The target is the protein component of ribonuclease P from Chloroflexota, possibly a single domain of it.

Target sequence: MKLSRSQMMCRPSDFEEIFSQGSRYSCSIMTIWIKPNPNVPTKIGFSVNRKIGNSVNRNLVRRRLRESLRKLMPDQGWTLFISAKPIIVKRTFNQILSDLKNILFSHGVSL

Starting nanobody, numbered sequentially along the chain: DVQLQASGGGSVQAGGSLRLSCVASQNIDDLYLMGWYRQVPGSQRERVALIYRDGTDYAGSVEGRFTISRDNAKNSIYLQMNNLKPEDSAVYYCRAYGEDYYWGQGTQVTVSS

Backbone model:
Amino acid sequence: MKLSRSQMMCRPSDFEEIFSQGSRYSCSIMTIWIKPNPNVPTKIGFSVNRKIGNSVNRNLVRRRLRESLRKLMPDQGWTLFISAKPIIVKRTFNQILSDLKNILFSHGVSL
Amino acid sequence: DVQLQASGGGSVQAGGSLRLSCVASQNIDDLYLMGWYRQVPGSQRERVALIYRDGTDYAGSVEGRFTISRDNAKNSIYLQMNNLKPEDSAVYYCRAYGEDYYWGQGTQVTVSS
């Protein structure tokens, strides 16, 4: 999957829908809400707040999450929101990718 | 734990205006999404307006008449309601989404014809 600009331009109502209807899952580095959304382009949102670090660190975290999701998500059928926890800055890209893969696979995501 | 306090409701004639306020007990920069919902007796709460960073969304029935806004310095969101109609009569609630989900206490809005 490649994350397009349209997949990153979600409206507030898209996030309200996933918070109310989606499955919530939490691990040590993040909390994920995920919802099937058949026949609709995959939509992805992030929360990387100031507790993560300065703007450089926060942008690095966002980039790593985007790169991981580009490898893991199909182009259609899902809405996803990720809230990063502060310890995520201490993880490598491969550790983040592995954690995301395990969560997404367990919720039925396939390439 | 986030506490939300909604206020500003009241009675007004059709065509009038009201401004609702919702004050959060914590820094609203840490919340993912906030909004206003309303409920008439016997119905489920319905979405009125949402705010997420710079983005806003409105129910079709209020678009063009209602404006949601945020003041981070006061940890508050607002709902400016113009050109009110009897159909807008309801209890209005603010809501916040963060690590947990929170409802404020309701504030009654009554619009008479």

All structures and binding effects here come from computation rather than measurement.

Problem: With D to Y at position 57 and D to Q at position 100, is the nanobody predicted to hold the target as well as before?

Solution: No, far less well, and no reliable pose emerges. In the starting design, our incumbent, CDR2 residue D57 forms a salt bridge with target R11 and hydrogen bonds with target S13, while D100 only grazes target R24. Losing the acid at 57 is the likelier cause.

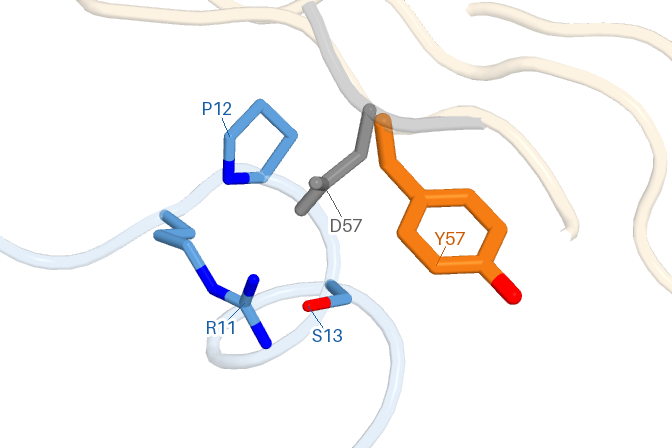
D to Y at position 57, overlaid on the earlier pose near target R11, P12 and S13, with the old side chain gray, the new one orange and target residues blue. Each close-up shows one of several predicted models, with close polar atoms joined by dashes; the text counts only contacts that most of the models share.

Problem: Are N to Y at position 27, Y to Q at position 32 and Y to S at position 97 expected to enhance or reduce affinity?

Solution: They are expected to reduce it sharply, leaving placement uncertain. N27 hardly reaches the target, but Y32 in CDR1 covers target F19, W33 and F81, and Y97 in CDR3 meets target E16 and F19. Swapping both rings for polar groups probably strips this aromatic patch of cover.

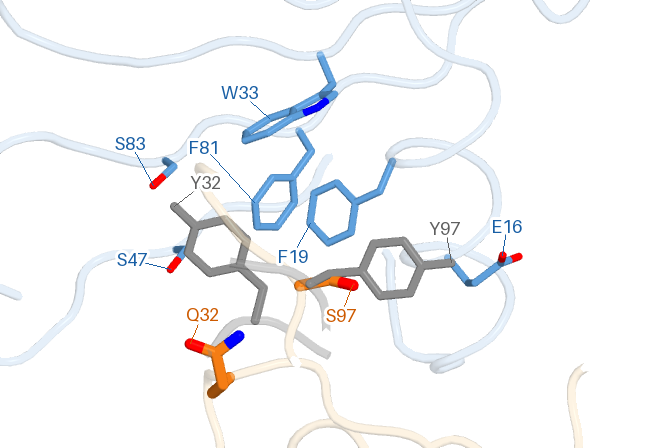
Y to Q at position 32 and Y to S at position 97, near target E16, F19, W33 and F81.

Problem: Does D to A at position 30 bring stronger predicted binding than the incumbent's?

Solution: No, it roughly matches, and the incumbent stays. D30 has no steady partner here and alanine only brushes target N49, so little is lost or gained.

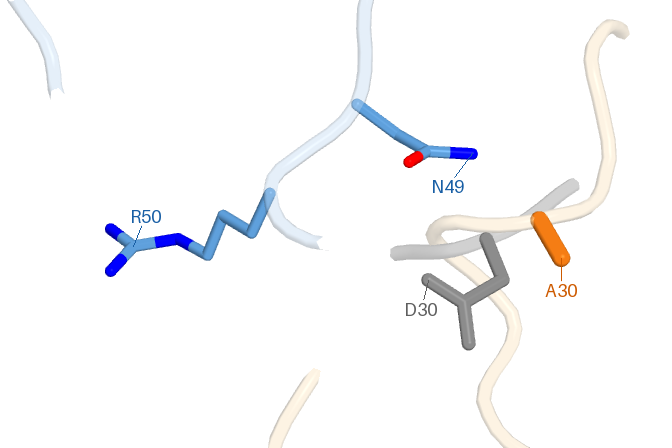
D to A at position 30, near target N49 and R50.

Problem: Does the variant with D to E at position 57 and Y to F at position 97 keep its predicted grip?

Solution: Yes, and it holds better, becoming the incumbent. The longer E57 keeps the hydrogen bonds to target S13 but loses the R11 salt bridge in this model. F97 still rests against target E16 and F19, without the hydroxyl that bonded to E16. These lost contacts do not explain the gain, and neither change is tested alone.

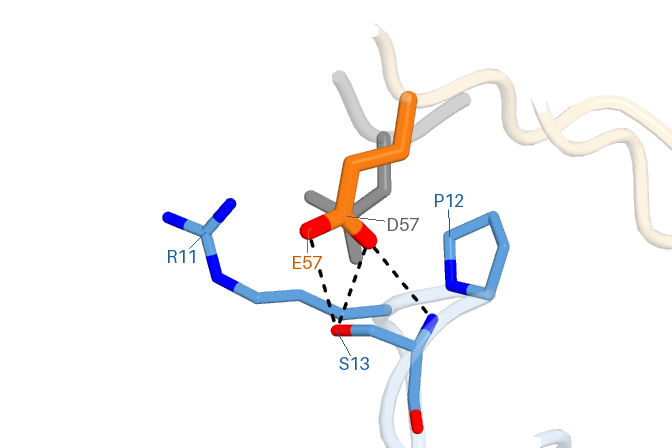
D to E at position 57, near target R11, P12 and S13.

Problem: What is the expected effect on affinity of L to M at position 33, F to W at position 97 and Y to W at position 101?

Solution: A large reduction, with no dependable pose. All three original residues touch target F19, and L33 also fits against P12, F15 and E16 on the same helix. Reshaping them together may crowd that surface.

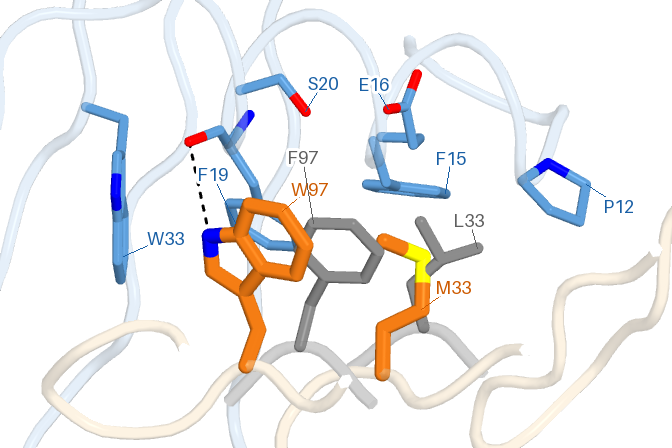
L to M at position 33 and F to W at position 97, near target P12, F15, E16 and F19.

Problem: Do Y to H at position 32, L to I at position 50 and T to D at position 56 strengthen predicted binding?

Solution: No, it weakens. H32 retains target F19, F81 and a hydrogen bond to S83, but loses W33 and S47. I50 keeps leucine's partners, and position 56 stays peripheral. The smaller ring may contribute, though this step cannot isolate it.

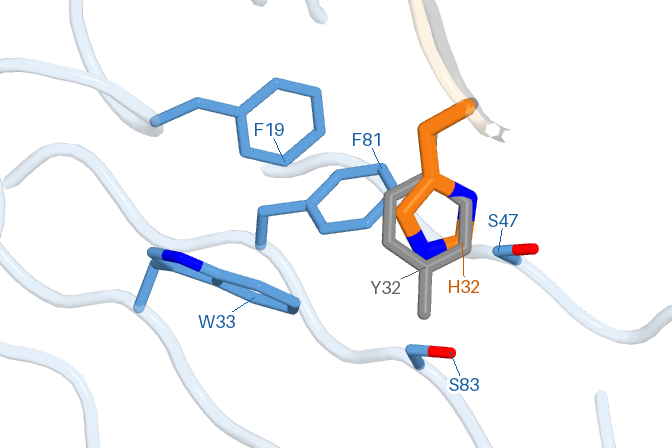
Y to H at position 32, near target F19, W33, S47, F81 and S83.

Problem: With L to Y at position 33 and Y to I at position 101, does the modelled hold survive?

Solution: No, it is far poorer, and the pose is unresolved. Tyrosine may be too bulky for L33's place against the target helix. Isoleucine cannot reproduce the side-chain hydrogen bonding of Y101, which bonds to target W33 and the F19 backbone.

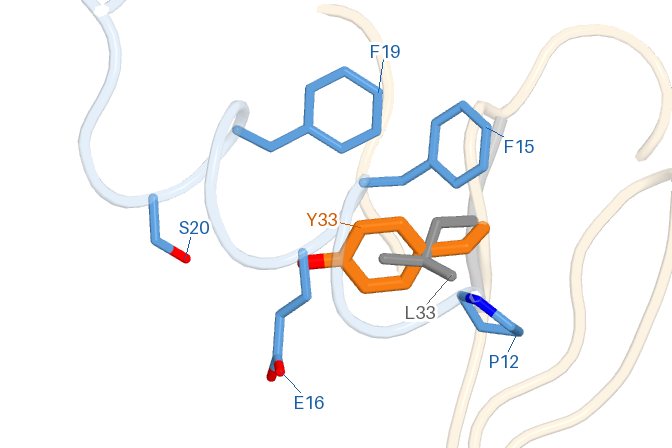
L to Y at position 33, overlaid on the earlier pose near target P12, F15, E16 and F19.

Problem: Is E to L at position 99 expected to enhance or reduce affinity?

Solution: It is expected to reduce it greatly. E99 in CDR3 forms a salt bridge and a backbone hydrogen bond with target R24, plus hydrogen bonds to target T31 and S83. Leucine merely skims target R24 and W33, and binder Y32 loses target F19, W33 and S47. The glutamate seems to anchor more than its own loop.

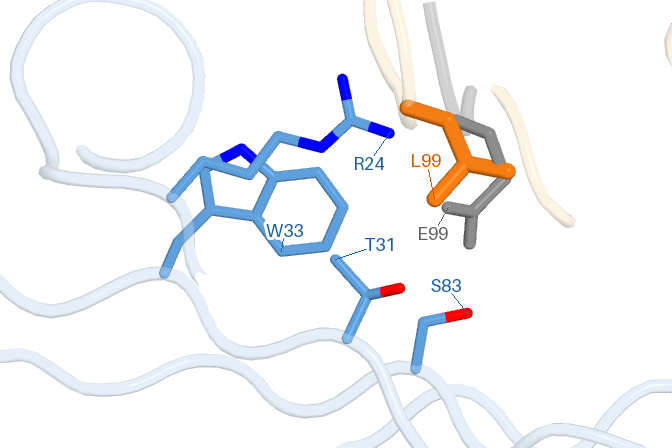
E to L at position 99, near target R24, T31, W33 and S83.

Problem: Does Y to L at position 32 give stronger predicted binding?

Solution: No, it weakens. Leucine makes no lasting contact where tyrosine spanned the aromatic patch and bonded to target S83. Binder L31 picks up target N49 and E99 packs against target R24, but D100 loses a salt bridge to R24 and Y101 its bond to target W33. The interface appears to shift in this background.

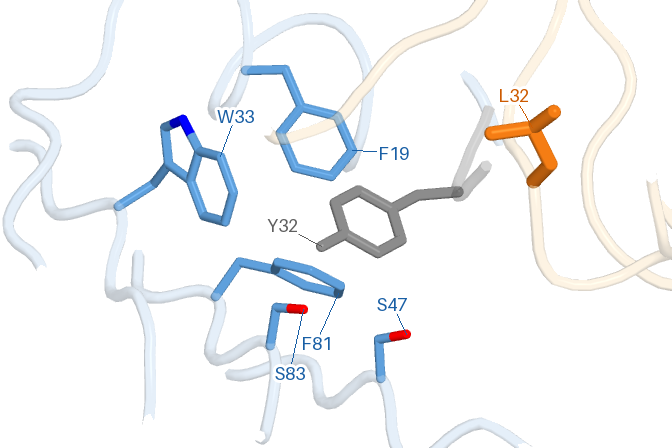
Y to L at position 32, near target F19, W33, S47, F81 and S83.

Problem: Is a variant with Y to W at position 52, R to T at position 53 and E to Q at position 57 predicted to hold on as well?

Solution: No, much less well, with no credible placement. Three CDR2 features are altered together: Y52's fit against target P12, F15 and F81, R53's hydrogen bond to the target F46 backbone, and the charge of E57 beside target S13. Any could be responsible.

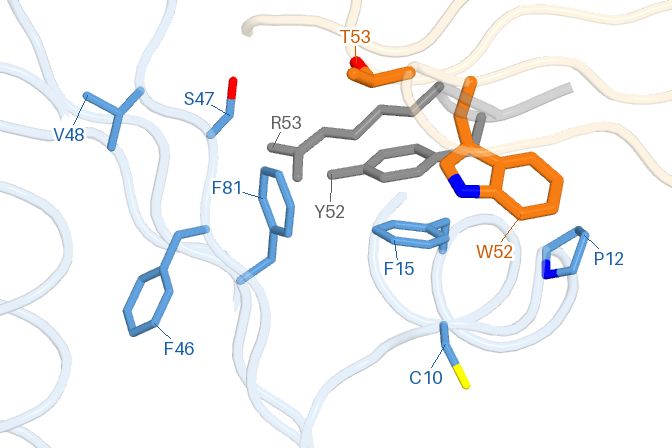
Y to W at position 52 and R to T at position 53, near target P12, F15, F46 and F81.

Problem: Should R to Y at position 53 and E to Y at position 99 raise or lower predicted affinity?

Solution: They lower it steeply, and no pose is trustworthy. Tyrosine cannot replace E99's salt bridge to target R24, which fits the leucine result, though losing R53's bond to target F46 may also matter.

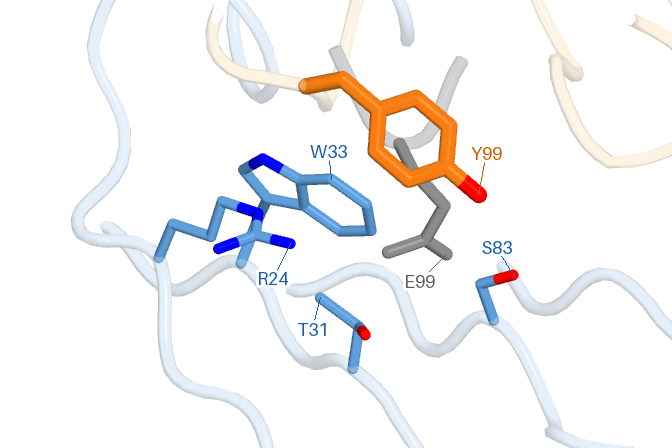
E to Y at position 99, near target R24, T31, W33 and S83.

Problem: Do L to K at position 33, G to P at position 55 and E to I at position 99 improve on the incumbent's predicted binding?

Solution: No, it falls far behind, without a settled pose. Lysine brings charge to a largely hydrophobic site, proline restricts the CDR2 backbone near target P12, and isoleucine removes the acid facing target R24. Each is a plausible liability.

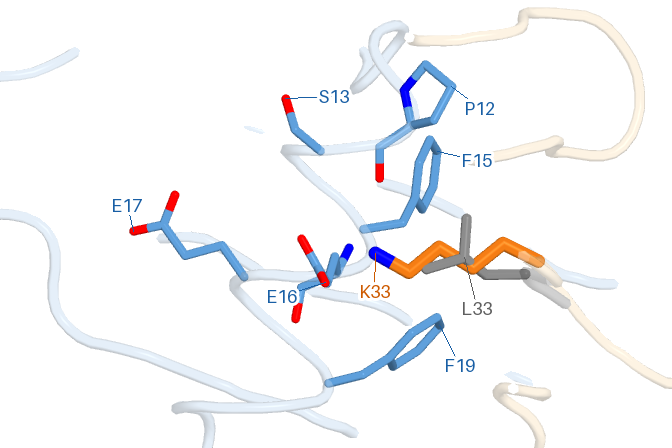
L to K at position 33, overlaid on the earlier pose near target P12, F15, E16 and F19.

Problem: With Y to L at position 32, G to A at position 55 and Y to W at position 101, is the predicted hold maintained?

Solution: Yes, and it improves, so all three carry forward. L32 now reaches target F19 and F81, and A55 packs against target P12, which glycine hardly touched. W101 lies against target E16 and F19, keeping the F19 backbone bond but not the one to W33. Binder F97 trades target E16 for W33, while L33 loses target F15 and E99 loses target T31. Since L32 alone did worse, the gain presumably depends on one or both companions.

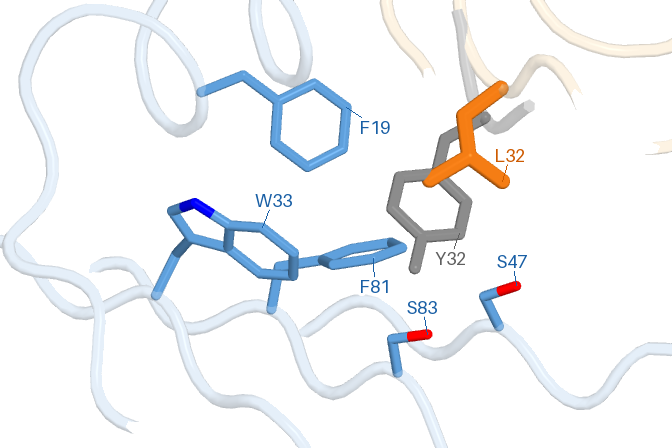
Y to L at position 32, near target F19, W33, S47, F81 and S83.

Problem: Are L to W at position 50 and F to K at position 97 expected to enhance or reduce affinity?

Solution: They are expected to reduce it heavily, with placement left in doubt. Tryptophan may not fit where L50 meets target P12, S13 and E16, and lysine is probably a poor substitute for F97 against the rings of target F19 and W33.

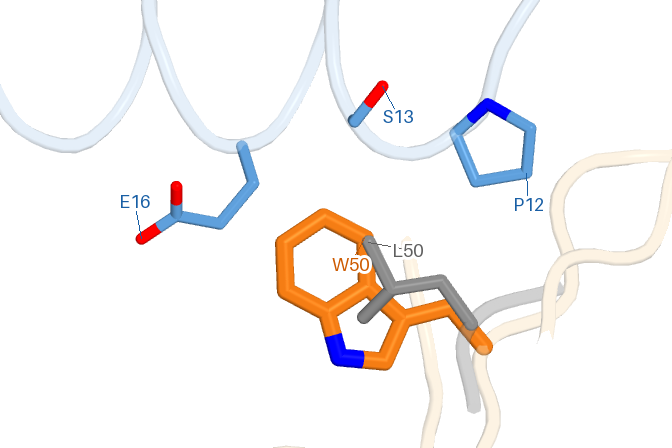
L to W at position 50, near target P12, S13 and E16.

Problem: Does Y to R at position 52 bring stronger predicted binding?

Solution: Yes, and this variant becomes the incumbent. Y52 touched target P12 and F15, whereas R52 lies against F15 and F81, and binder L33 regains target F15. Arginine's long chain and flat, charged tip can pair well with aromatic rings, which may explain the gain.

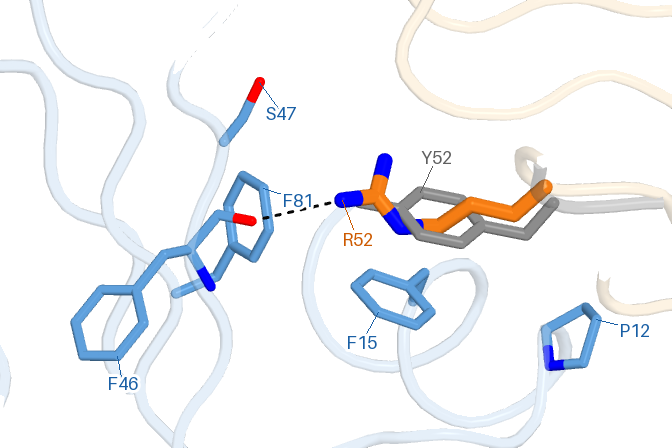
Y to R at position 52, near target P12, F15 and F81.

Problem: Is the variant with L to D at position 32 predicted to hold on as well as before?

Solution: Yes, about as well, so the incumbent stays. D32 keeps target F19 and F81 and adds a hydrogen bond to target S47. Possibly offsetting this, binder R53 nears the like-charged target R62, and E57 stops packing against target R11. Position 32 need not be hydrophobic in this background.

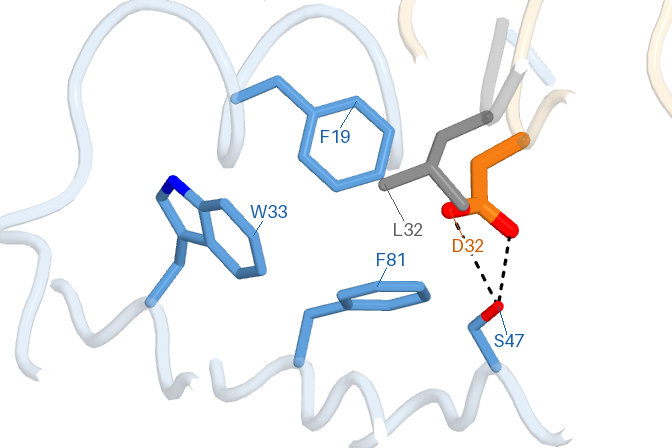
L to D at position 32, near target F19, W33, S47 and F81.

Problem: What is the expected effect on affinity of L to F at position 33 and I to D at position 51?

Solution: A severe reduction, with no convincing pose. Phenylalanine may overfill L33's site on the target helix. I51 only grazes target P12, but a charge at this usually inward-facing position could disturb the nanobody itself.

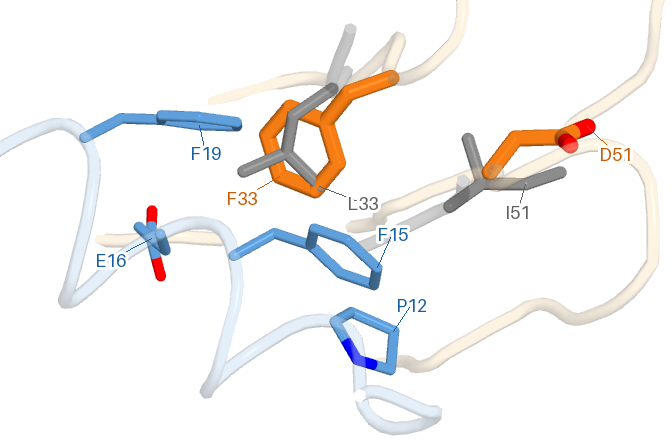
L to F at position 33 and I to D at position 51, near target P12, F15, E16 and F19.

Problem: Do D to W at position 29, L to W at position 32 and E to F at position 57 strengthen predicted binding?

Solution: No, it weakens. W29 gains target R50, and W32 spreads across the aromatic patch and bonds to target S47. However, F57 forfeits the hydrogen bonds to target S13 and the R11 salt bridge that E57 makes in this incumbent, and binder D30 loses its salt bridge to target K51. The added packing apparently fails to repay these polar losses.

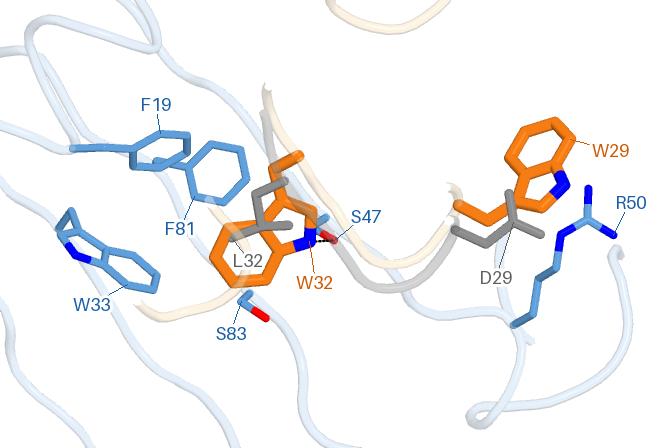
L to W at position 32 and D to W at position 29, near target F19, W33, S47, R50 and F81.

The best design overall carries Y to L at position 32, Y to R at position 52, G to A at position 55, D to E at position 57, Y to F at position 97 and Y to W at position 101. It is predicted to bind far better than the start, with a confidently modelled interface.

Final sequence: DVQLQASGGGSVQAGGSLRLSCVASQNIDDLLLMGWYRQVPGSQRERVALIRRDATEYAGSVEGRFTISRDNAKNSIYLQMNNLKPEDSAVYYCRAFGEDWYWGQGTQVTVSS

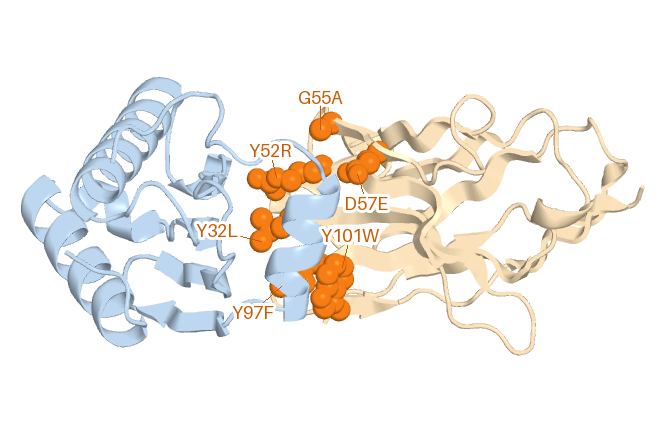
The final complex, with the target pale blue, the binder pale orange and side chains that differ from the start as orange spheres.

The predictions favor a binder that covers the target helix from P12 to F19 and the neighbouring W33 and F81. On the binder, this means medium aliphatic side chains at 33 and 50, alanine at 55, aromatics at 97 and 101, and arginine at 52 against target F15 and F81. Position 32 depends on its surroundings, with leucine and aspartate faring alike in the improved interface.

They also favor an acid at binder position 57 for target R11 and S13, and they retain framework Y37 and R47 as partners of target E16. Binder E99 is worth keeping too: every variant replacing it fares far worse, although its earlier link to target R24 is not among the final modelled contacts.

The changes to avoid are removing either acid, replacing L33, enlarging L50, and putting a small polar or charged residue at 97. Apart from the loss of E99, these warnings rest on changes made in combination, so they are less certain.